User: The target is an Asp23 family protein (cell envelope-related function) from Pseudonocardiales, possibly a single domain of it.

Target sequence: MGAADRDPADGADPTEFAEVVARAVTEHPAVARLDGGPHGVIATHLPGRRVVGVRALERGEPVEVGVVLRWGHSLPRVADELRERVRAVAGHVPVDVTITGVTAPTEETDGSGHPS

Starting antibody Fv: VH: DVQLQESGPSLVKPSQTLSLTCSVTGDSGGRLGLSWIRKFPGNRLEYMGYVTLLGRTYYNPSLKSRISITRDTSKNQYYLDLNSVTTEDTATYYCANLHGNYWGQGTLVTVSA VL: DIVLTQSPATLSVTPGNSVSLSCRASQSIGNDLHWYQQKSHESPRLLIKASSMLASGIPSRFSGSGSGTDFTLSINSVETEDFGMYFCQQGSNNLATFGGGTKLEIK

Backbone model:
């Protein structure tokens, strides 16, 4: 192989930092969805798209995540589990998890009208 | 559960390179960035450096000319290389995840002529 | 570089009494201060995250407080298994650093 199989300098980066963070967060079973907060400020703007619910501006800067959690989970425990996931991606930077809402028990379905 | 295990030589001569491996089992799909920490005689801890899931490395400035942390994701292994060791590098070496809730058992490395 | 200064270096205590351990940062680190315990022949164990959050499986006699530059670990009614080293660690400046440690020993 050459010096780099996936060199960011070649202009074909299939995965952005903020998107890796978003995936790590949404894979947590207690997370219903990412959320940008009341004013939509928790977001990262990328070419041609926006990562809502993750604000990850620069390496070494704090990472902010906004989530709506599923009903029935310990909020402090889930927040810490999310920080663990984000820290593995971002390194030793402050990680701020904002829980913007919790689903109602009837919203715990995998779609409207289906219980989870 | 995640388990971490350090391995490598227990004795290294001055001026040589200390090379250690951290093997990770039970990892559930890449949630583990990895750090190296050492404990000196006299119970002082030093954070040596770490590598993130994206492969970015960060090193203690006191070590930056001598340290290299690398990984092989296919083997789920992480490596520490510390060049040009002296007797002052005698310590117990640990690997741990970045969040600090998983640690290896530690391996004592003695640097002696 | 952020320097963490722990005091006292050694605390002697009779089991059943309570103690407080101090960690002071050379510059503000918000609440990004963590506490570890290390007993003889064991690996470090995370006690407190983010200044005040108790880690999983840690007894409630441990608590943490503080923000900015001054942080405290408190152990209410010390038990015999609590003796050992205690370290603070910060992780807000791209590199984690440890304090020098406080040894908690039986009086």
């Amino acid at each position: 192989m050459g010096a780099a199989d996936r060199d960011p300098a070649d202009g074909a980066d299939p995965t952005e930092f903020a998107e890796v963070v978003a995936r790590a967060v949404t894979e947590h079973p207690a997370v219903a969805r990412l959320d940008g907060g009341p004013h939509g400020v928790i977001a990262t703007h990328l070419p041609g798209r926006r990562v809502v619910g993750v604000r990850a501006l620069e390496r070494g800067e704090p990472v902010e995540v906004g989530v709506v959690l599923r009903w029935g989970h310990s909020l402090p425990r889930v927040a810490d589990e999310l920080r663990e996931r984000v820290r593995a991606v971002a390194g030793h930077v402050p990680v701020d998890v904002t829980i913007t809402g919790v689903t109602a028990p009837t919203e715990e379905t995998d779609g409207s009208g289906h219980p989870s | 559960d995640v388990q971490l295990q350090e391995s490598g030589p227990s004795l290294v001569k001055p001026s040589q390179t200390l090379s250690l491996t951290c093997s990770v089992t039970g990892d559930s799909g890449g949630r583990l960035g990895l750090s190296w920490i050492r404990k000196f005689p006299g119970n002082r801890l030093e954070y040596m450096g770490y590598v993130t899931l994206l492969g970015r490395t960060y090193y203690n400035p006191s070590l930056k000319s001598r340290i290299s942390i690398t990984r092989d994701t296919s083997k789920n292994q992480y490596y520490l290389d510390l060049n040009s060791v002296t007797t002052e590098d005698t310590a117990t070496y640990y690997c741990a995840n970045l969040h600090g809730n998983y640690w290896g058992q530690g391996t004592l490395v003695t640097v002696s002529a | 570089d952020i320097v963490l200064t722990q005091s006292p270096a050694t605390l002697s205590v009779t089991p059943g009494n309570s103690v407080s351990l101090s960690c002071r940062a050379s510059q503000s680190i918000g609440n990004d201060l963590h506490w570890y315990q290390q007993k003889s022949h064991e690996s470090p164990r995370l006690l407190i995250k983010a200044s005040s959050m108790l880690a999983s499986g840690i007894p409630s006699r441990f608590s943490g407080s503080g923000s900015g530059t001054d942080f405290t670990l408190s152990i209410n009614s010390v038990e015999t298994e609590d003796f050992g080293m205690y370290f603070c660690q910060q992780g807000s400046n791209n590199l984690a650093t440890f304090g020098g440690g406080t040894k908690l020993e039986i009086k």

Advisor: Every structure and outcome here is a model's prediction, not an experimental measurement.

User: Numbering each chain sequentially, what does tryptophan in place of LC Met53 do?

Advisor: It is computed to be unfavorable. The methionine, in CDR-L2, only grazes target Arg83, and with tryptophan the complex cannot be modelled reliably. The ring may be too bulky, but the starting design remains the parent sequence whatever the cause.

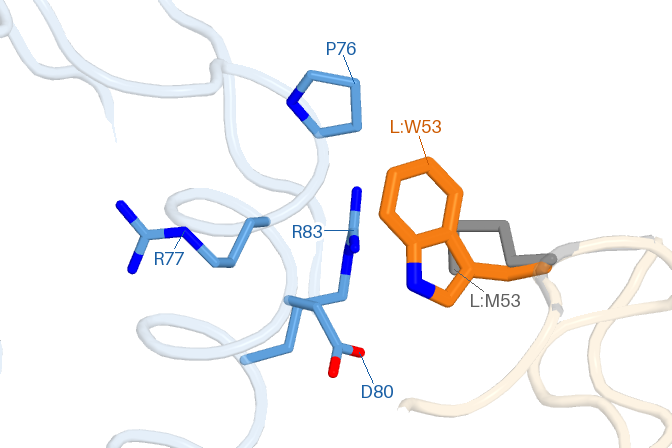
Tryptophan (orange) in place of LC Met53 (gray), overlaid on the parent's pose near target Asp80 and Arg83 (blue). In every panel, a dashed line is a polar contact in that particular model; the text follows the consensus of the predictions, so the two can differ.

User: What about leucine in place of HC Gly55?

Advisor: This substitution is computed to be favorable and enters the parent sequence. Neither residue makes lasting contact with the target, so contacts do not explain the gain. The antibody repositions, perhaps because leucine restricts the CDR-H2 backbone.

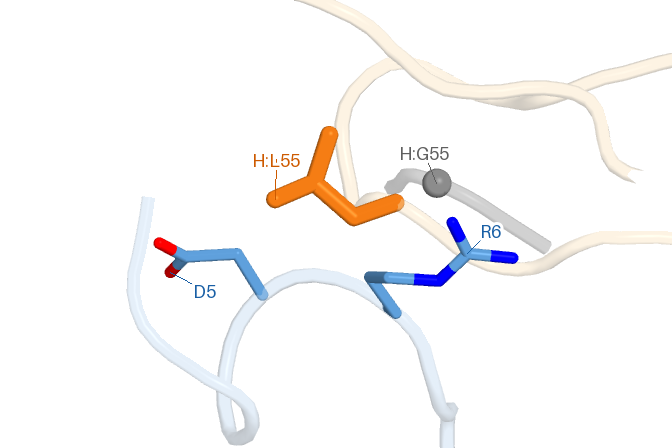
Leucine in place of HC Gly55, with target Asp5 and Arg6.

User: Aspartate in place of HC His99, with serine in place of LC Gly91?

Advisor: The pair is computed to be favorable, and both are kept. In CDR-H3, histidine's hydrogen bonds to target Asp80 and Arg87 give way to a salt bridge with Arg87, although aspartate sits near the like-charged Glu84. In CDR-L3, serine rests against target His92, which glycine only brushes. The antibody moves and sheds some contacts elsewhere. Charge pairing and a closer fit may both help, but their contributions cannot be separated.

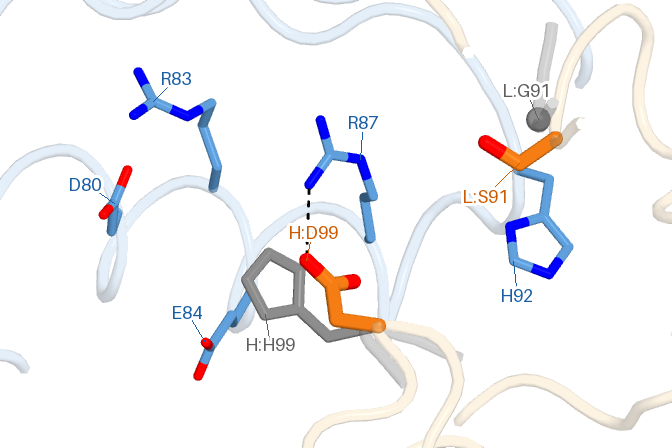
Aspartate in place of HC His99 and serine in place of LC Gly91, with target Asp80, Glu84, Arg87 and His92.

User: Histidine in place of HC Leu98?

Advisor: That is computed to be strongly unfavorable, so leucine stays. It lightly touches target Arg87, Ala88, Gly91 and His92, while histidine yields no dependable complex. A rigid, polar ring may fit this spot poorly.

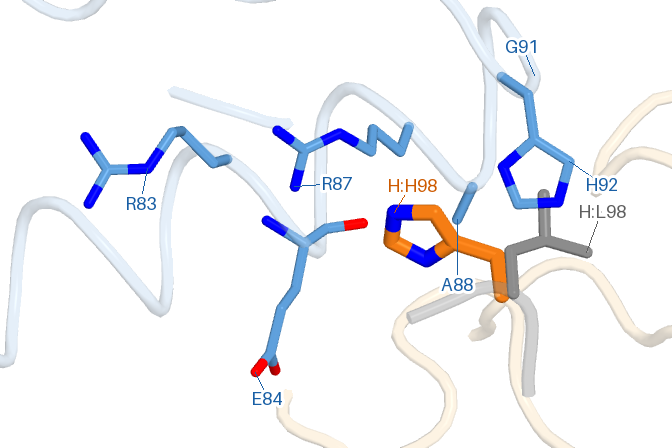
Histidine in place of HC Leu98, overlaid on the parent's pose near target Arg87, Ala88, Gly91 and His92.

User: Lysine in place of HC Arg31?

Advisor: The change is computed to be roughly neutral and is not adopted. Arginine, in CDR-H1, lies against target Arg85 despite their like charges. Lysine forms a salt bridge with target Glu27 but remains near Arg85, so the possible repulsion persists.

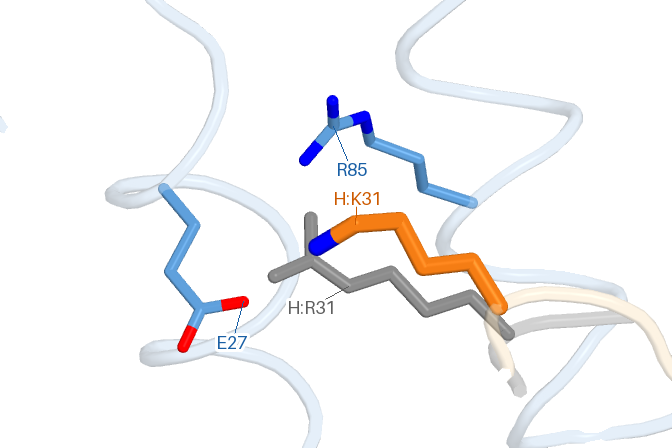
Lysine in place of HC Arg31, with target Glu27 and Arg85.

User: Phenylalanine in place of HC Leu32, plus tyrosine in place of LC Asp32?

Advisor: Together they are computed to be unfavorable, leaving the parent sequence unchanged. Phenylalanine, like leucine, only skims target Ala88, while tyrosine makes fuller contact with target Pro94 than aspartate does. The binding position changes, and HC Arg31 no longer rests on target Arg85. Neither ring can be blamed individually.

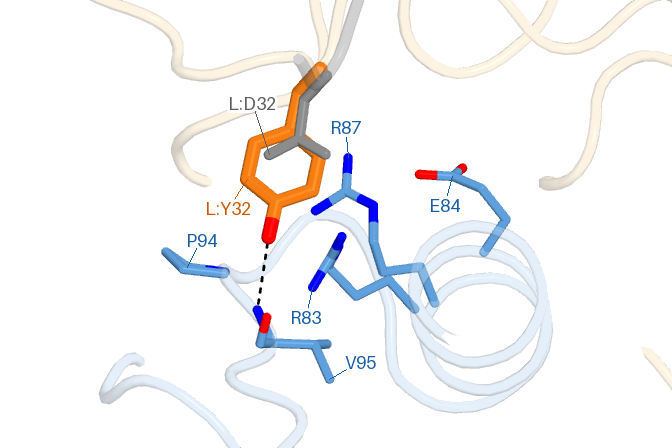
Tyrosine in place of LC Asp32, with the parent overlaid on the new pose near target Arg87 and Pro94.

User: Serine in place of HC Gly33?

Advisor: This candidate is computed to be markedly unfavorable and is dropped. Glycine just reaches target Ala88, whereas serine contacts Val89 and hydrogen-bonds to its backbone. But the antibody shifts, losing the backbone hydrogen bond between HC Leu53 and target Ala88. Even a small side chain seems to disturb the fit against this helix.

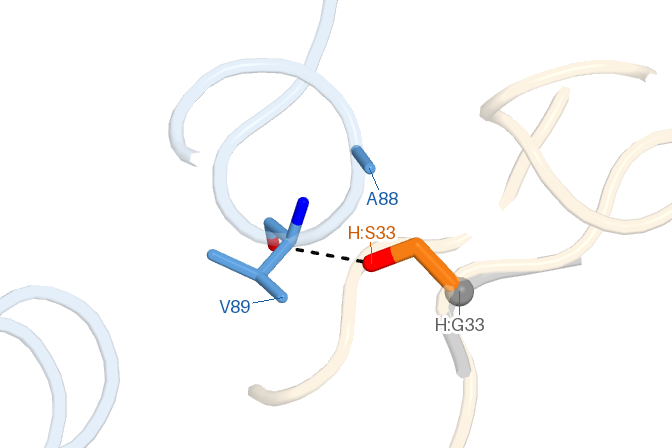
Serine in place of HC Gly33, with the parent overlaid on the new pose near target Ala88 and Val89.

User: Histidine in place of LC Lys49?

Advisor: It is computed to be highly unfavorable, so this framework lysine stays. Its salt bridge with target Asp80 becomes a hydrogen bond and close contact, and the docking changes. Shorter and mostly uncharged, histidine probably complements the acid less well.

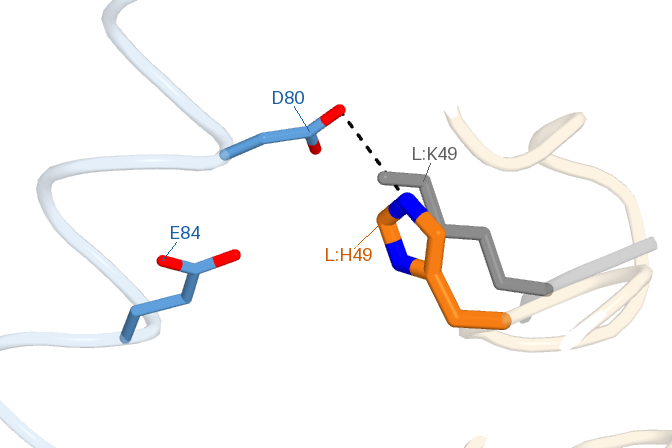
Histidine in place of LC Lys49, with target Asp80 and Glu84.

User: Phenylalanine in place of HC Arg31, with asparagine in place of LC Ala96?

Advisor: The combination is computed to be very unfavorable, and neither is kept. In the parent sequence, arginine lies along target Arg85 and alanine sits at the edge of target His92. The candidate has no trustworthy placement, and either substitution could be responsible.

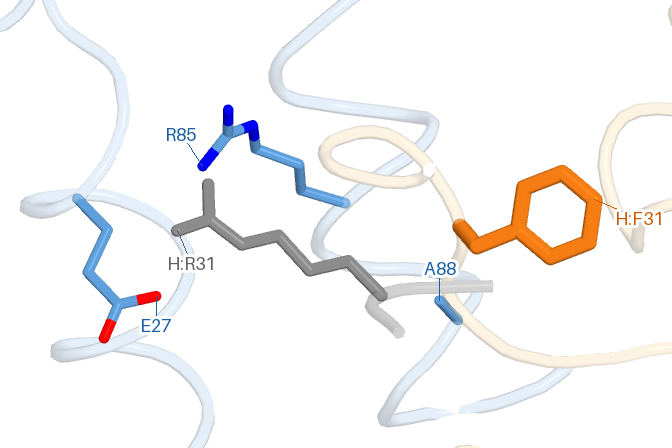
Phenylalanine in place of HC Arg31, overlaid on the parent's pose near target Glu27, Arg85 and Ala88.

User: Phenylalanine in place of HC Leu32, with alanine in place of HC Leu53?

Advisor: This pairing is computed to be unfavorable and is set aside. Phenylalanine again only grazes target Ala88. At position 53, the contact and backbone hydrogen bond move from target Ala88 to Val89, and HC Leu54 loses touch with Val89. The altered alignment may weaken hydrophobic packing, though either substitution could cause it.

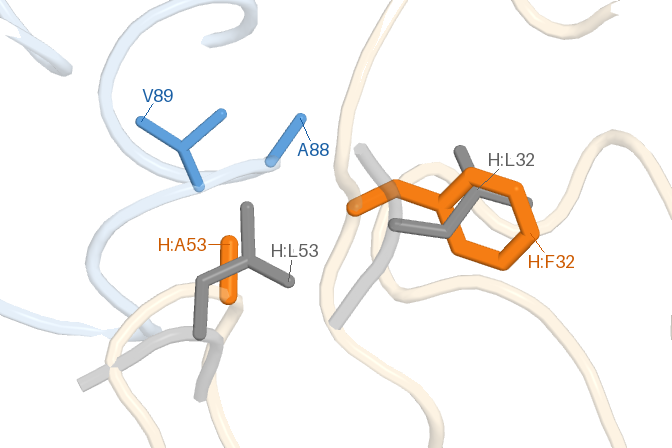
Phenylalanine in place of HC Leu32 and alanine in place of HC Leu53, with the parent overlaid on the new pose near target Ala88 and Val89.

User: Proline in place of HC Asp99?

Advisor: Proline is computed to be sharply unfavorable, so aspartate remains. No reliable complex emerges. Proline cannot form the salt bridge with target Arg87, and its ring may also distort CDR-H3.

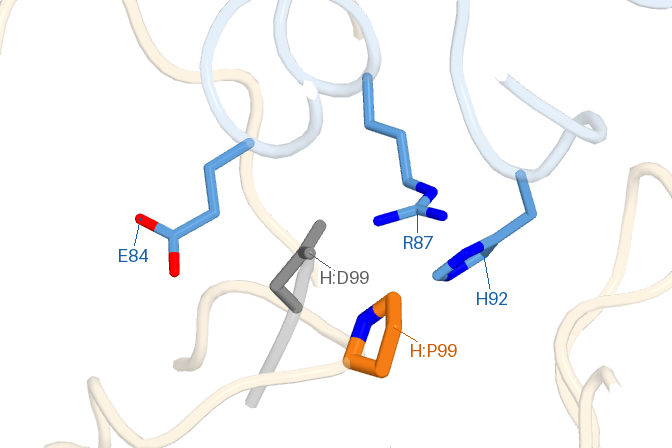
Proline in place of HC Asp99, overlaid on the parent's pose near target Glu84, Arg87 and His92.

User: Arginine in place of HC Tyr50, with asparagine in place of LC Ser91?

Advisor: These are computed to be strongly unfavorable together, and the parent sequence stands. Tyrosine covers target Gly91 and His92 and hydrogen-bonds to the His92 backbone, while serine also meets His92. The candidate's placement is uncertain, possibly because both substitutions disturb the fit around that loop.

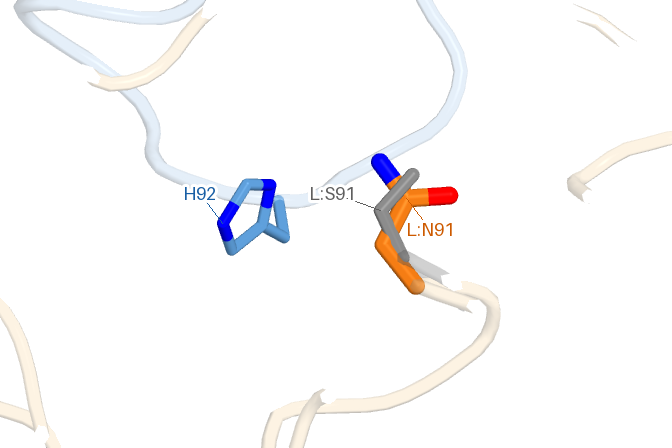
Asparagine in place of LC Ser91, overlaid on the parent's pose near target His92.

User: Aspartate in place of HC Leu54, with glutamine in place of LC Ser91?

Advisor: The result is computed to be unfavorable, and both are discarded. Leucine nestles against target Phe17, Val20 and Val89, and aspartate trades these contacts for a salt bridge with target Arg59. Glutamine keeps the His92 contact. Uncovering the hydrophobic patch is a plausible cost, though it is not isolated here.

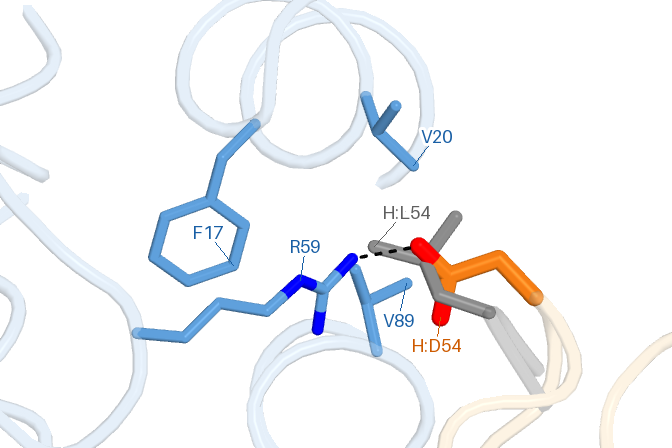
Aspartate in place of HC Leu54, with target Phe17, Val20, Arg59 and Val89.

User: Glycine in place of HC Leu98, with proline in place of HC Asp99?

Advisor: This candidate is computed to be severely unfavorable and goes no further. It removes leucine's light contacts and the salt bridge to target Arg87, leaving no credible complex. Proline alone does likewise, so glycine offers no evident rescue.

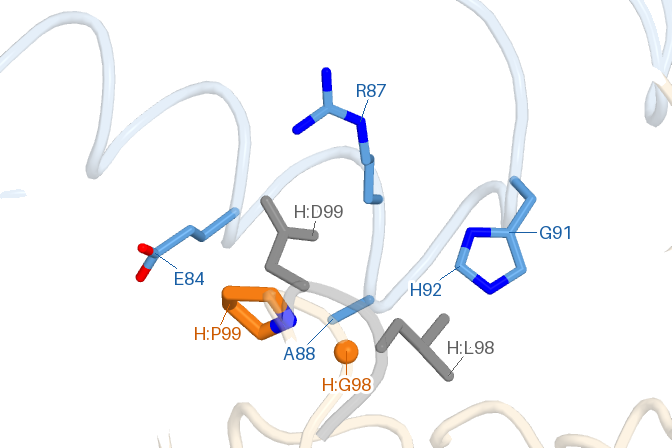
Glycine in place of HC Leu98 and proline in place of HC Asp99, overlaid on the parent's pose near target Glu84, Arg87 and His92.

User: Tyrosine in place of HC Leu32, with arginine in place of LC Ser91?

Advisor: Jointly they are computed to be unfavorable, so the parent sequence holds. Tyrosine meets target Ala88 more fully than leucine does. Arginine retains the His92 contact, adding a salt bridge with target Glu84 and a backbone hydrogen bond with Arg87. Yet the antibody shifts and HC Leu53 loses its backbone bond to Ala88, suggesting that the new contacts compromise the overall fit.

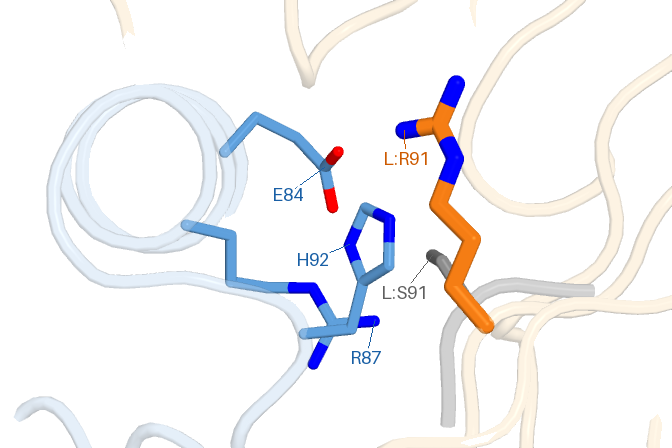
Arginine in place of LC Ser91, with the parent overlaid on the new pose near target Glu84, Arg87 and His92.

User: Leucine in place of LC Lys49?

Advisor: Leucine is computed to be highly unfavorable and is not retained. It cannot make lysine's salt bridge with target Asp80, and no dependable arrangement is found. Together with the histidine result, this suggests that positive charge matters here.

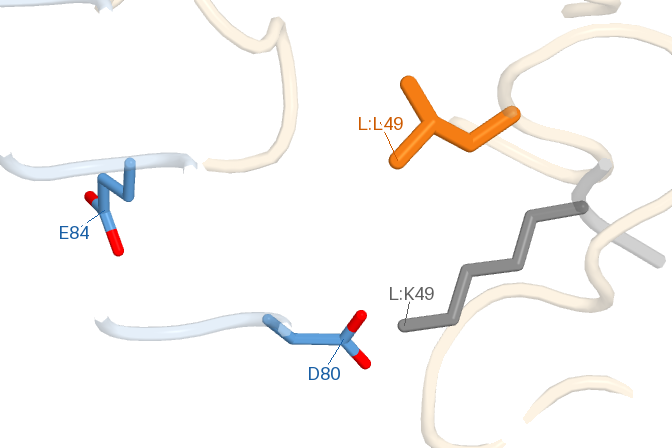
Leucine in place of LC Lys49, overlaid on the parent's pose near target Asp80 and Glu84.

User: Tyrosine in place of HC Arg56?

Advisor: This substitution is computed to be favorable and joins the parent sequence. Arginine lies against the like-charged target Arg59, whereas tyrosine contacts both Arg59 and Phe17, probably relieving repulsion while extending the hydrophobic interface. Nearby, HC Thr57 and Tyr58 gain hydrogen bonds with Arg59, and HC Thr52 gains one to the target's Val89 backbone.

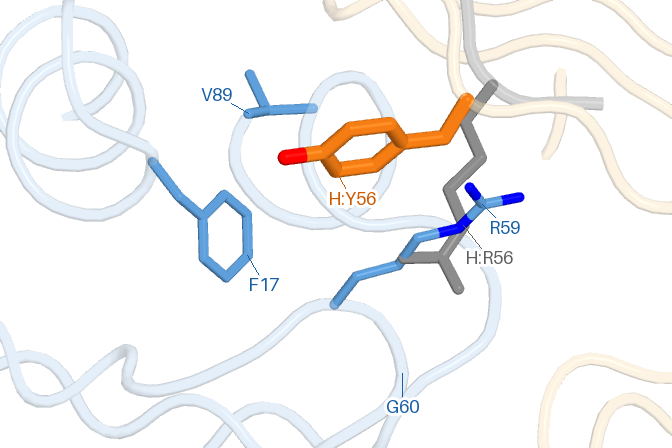
Tyrosine in place of HC Arg56, with target Phe17, Arg59, Gly60 and Val89.

User: Which candidate is best overall?

Advisor: The one carrying HC Leu55, Tyr56 and Asp99 with LC Ser91. It is computed to be far more favorable than the start, with a confidently predicted interface.

Its sequence: VH: DVQLQESGPSLVKPSQTLSLTCSVTGDSGGRLGLSWIRKFPGNRLEYMGYVTLLLYTYYNPSLKSRISITRDTSKNQYYLDLNSVTTEDTATYYCANLDGNYWGQGTLVTVSA VL: DIVLTQSPATLSVTPGNSVSLSCRASQSIGNDLHWYQQKSHESPRLLIKASSMLASGIPSRFSGSGSGTDFTLSINSVETEDFGMYFCQQSSNNLATFGGGTKLEIK

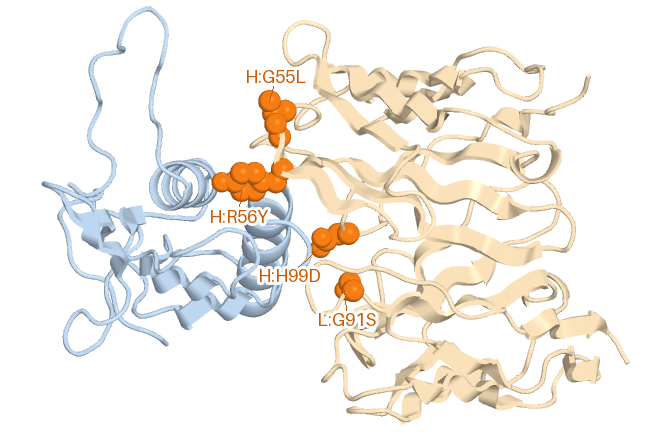
The final complex, with the target pale blue, the antibody pale orange and side chains that differ from the start as orange spheres.

User: What does this target want from a binder?

Advisor: The predictions favor hydrophobic cover for target Phe17, Val20 and Val89, supplied by HC Leu54, and an uncharged aromatic beside Phe17 and Arg59, supplied by HC Tyr56. They also favor leucine over glycine at HC 55, for reasons that are unclear.

The target's charged helix appears to suit complementary partners: LC Lys49 for Asp80 and Glu84, and HC Asp99 for Arg87. Glycine at HC 33 seems to preserve the backbone bond between HC Leu53 and target Ala88. The target's His92 loop is held by HC Tyr47, Tyr50 and Leu98 with LC Ser91 and Asn94.

The predictions argue against removing the charge at LC 49, and against serine at HC 33, histidine at HC 98, proline at HC 99 and tryptophan at LC 53. Aromatics at HC 32, residues larger than serine at LC 91 and an acid at HC 54 also look unpromising, though they appear only in paired substitutions.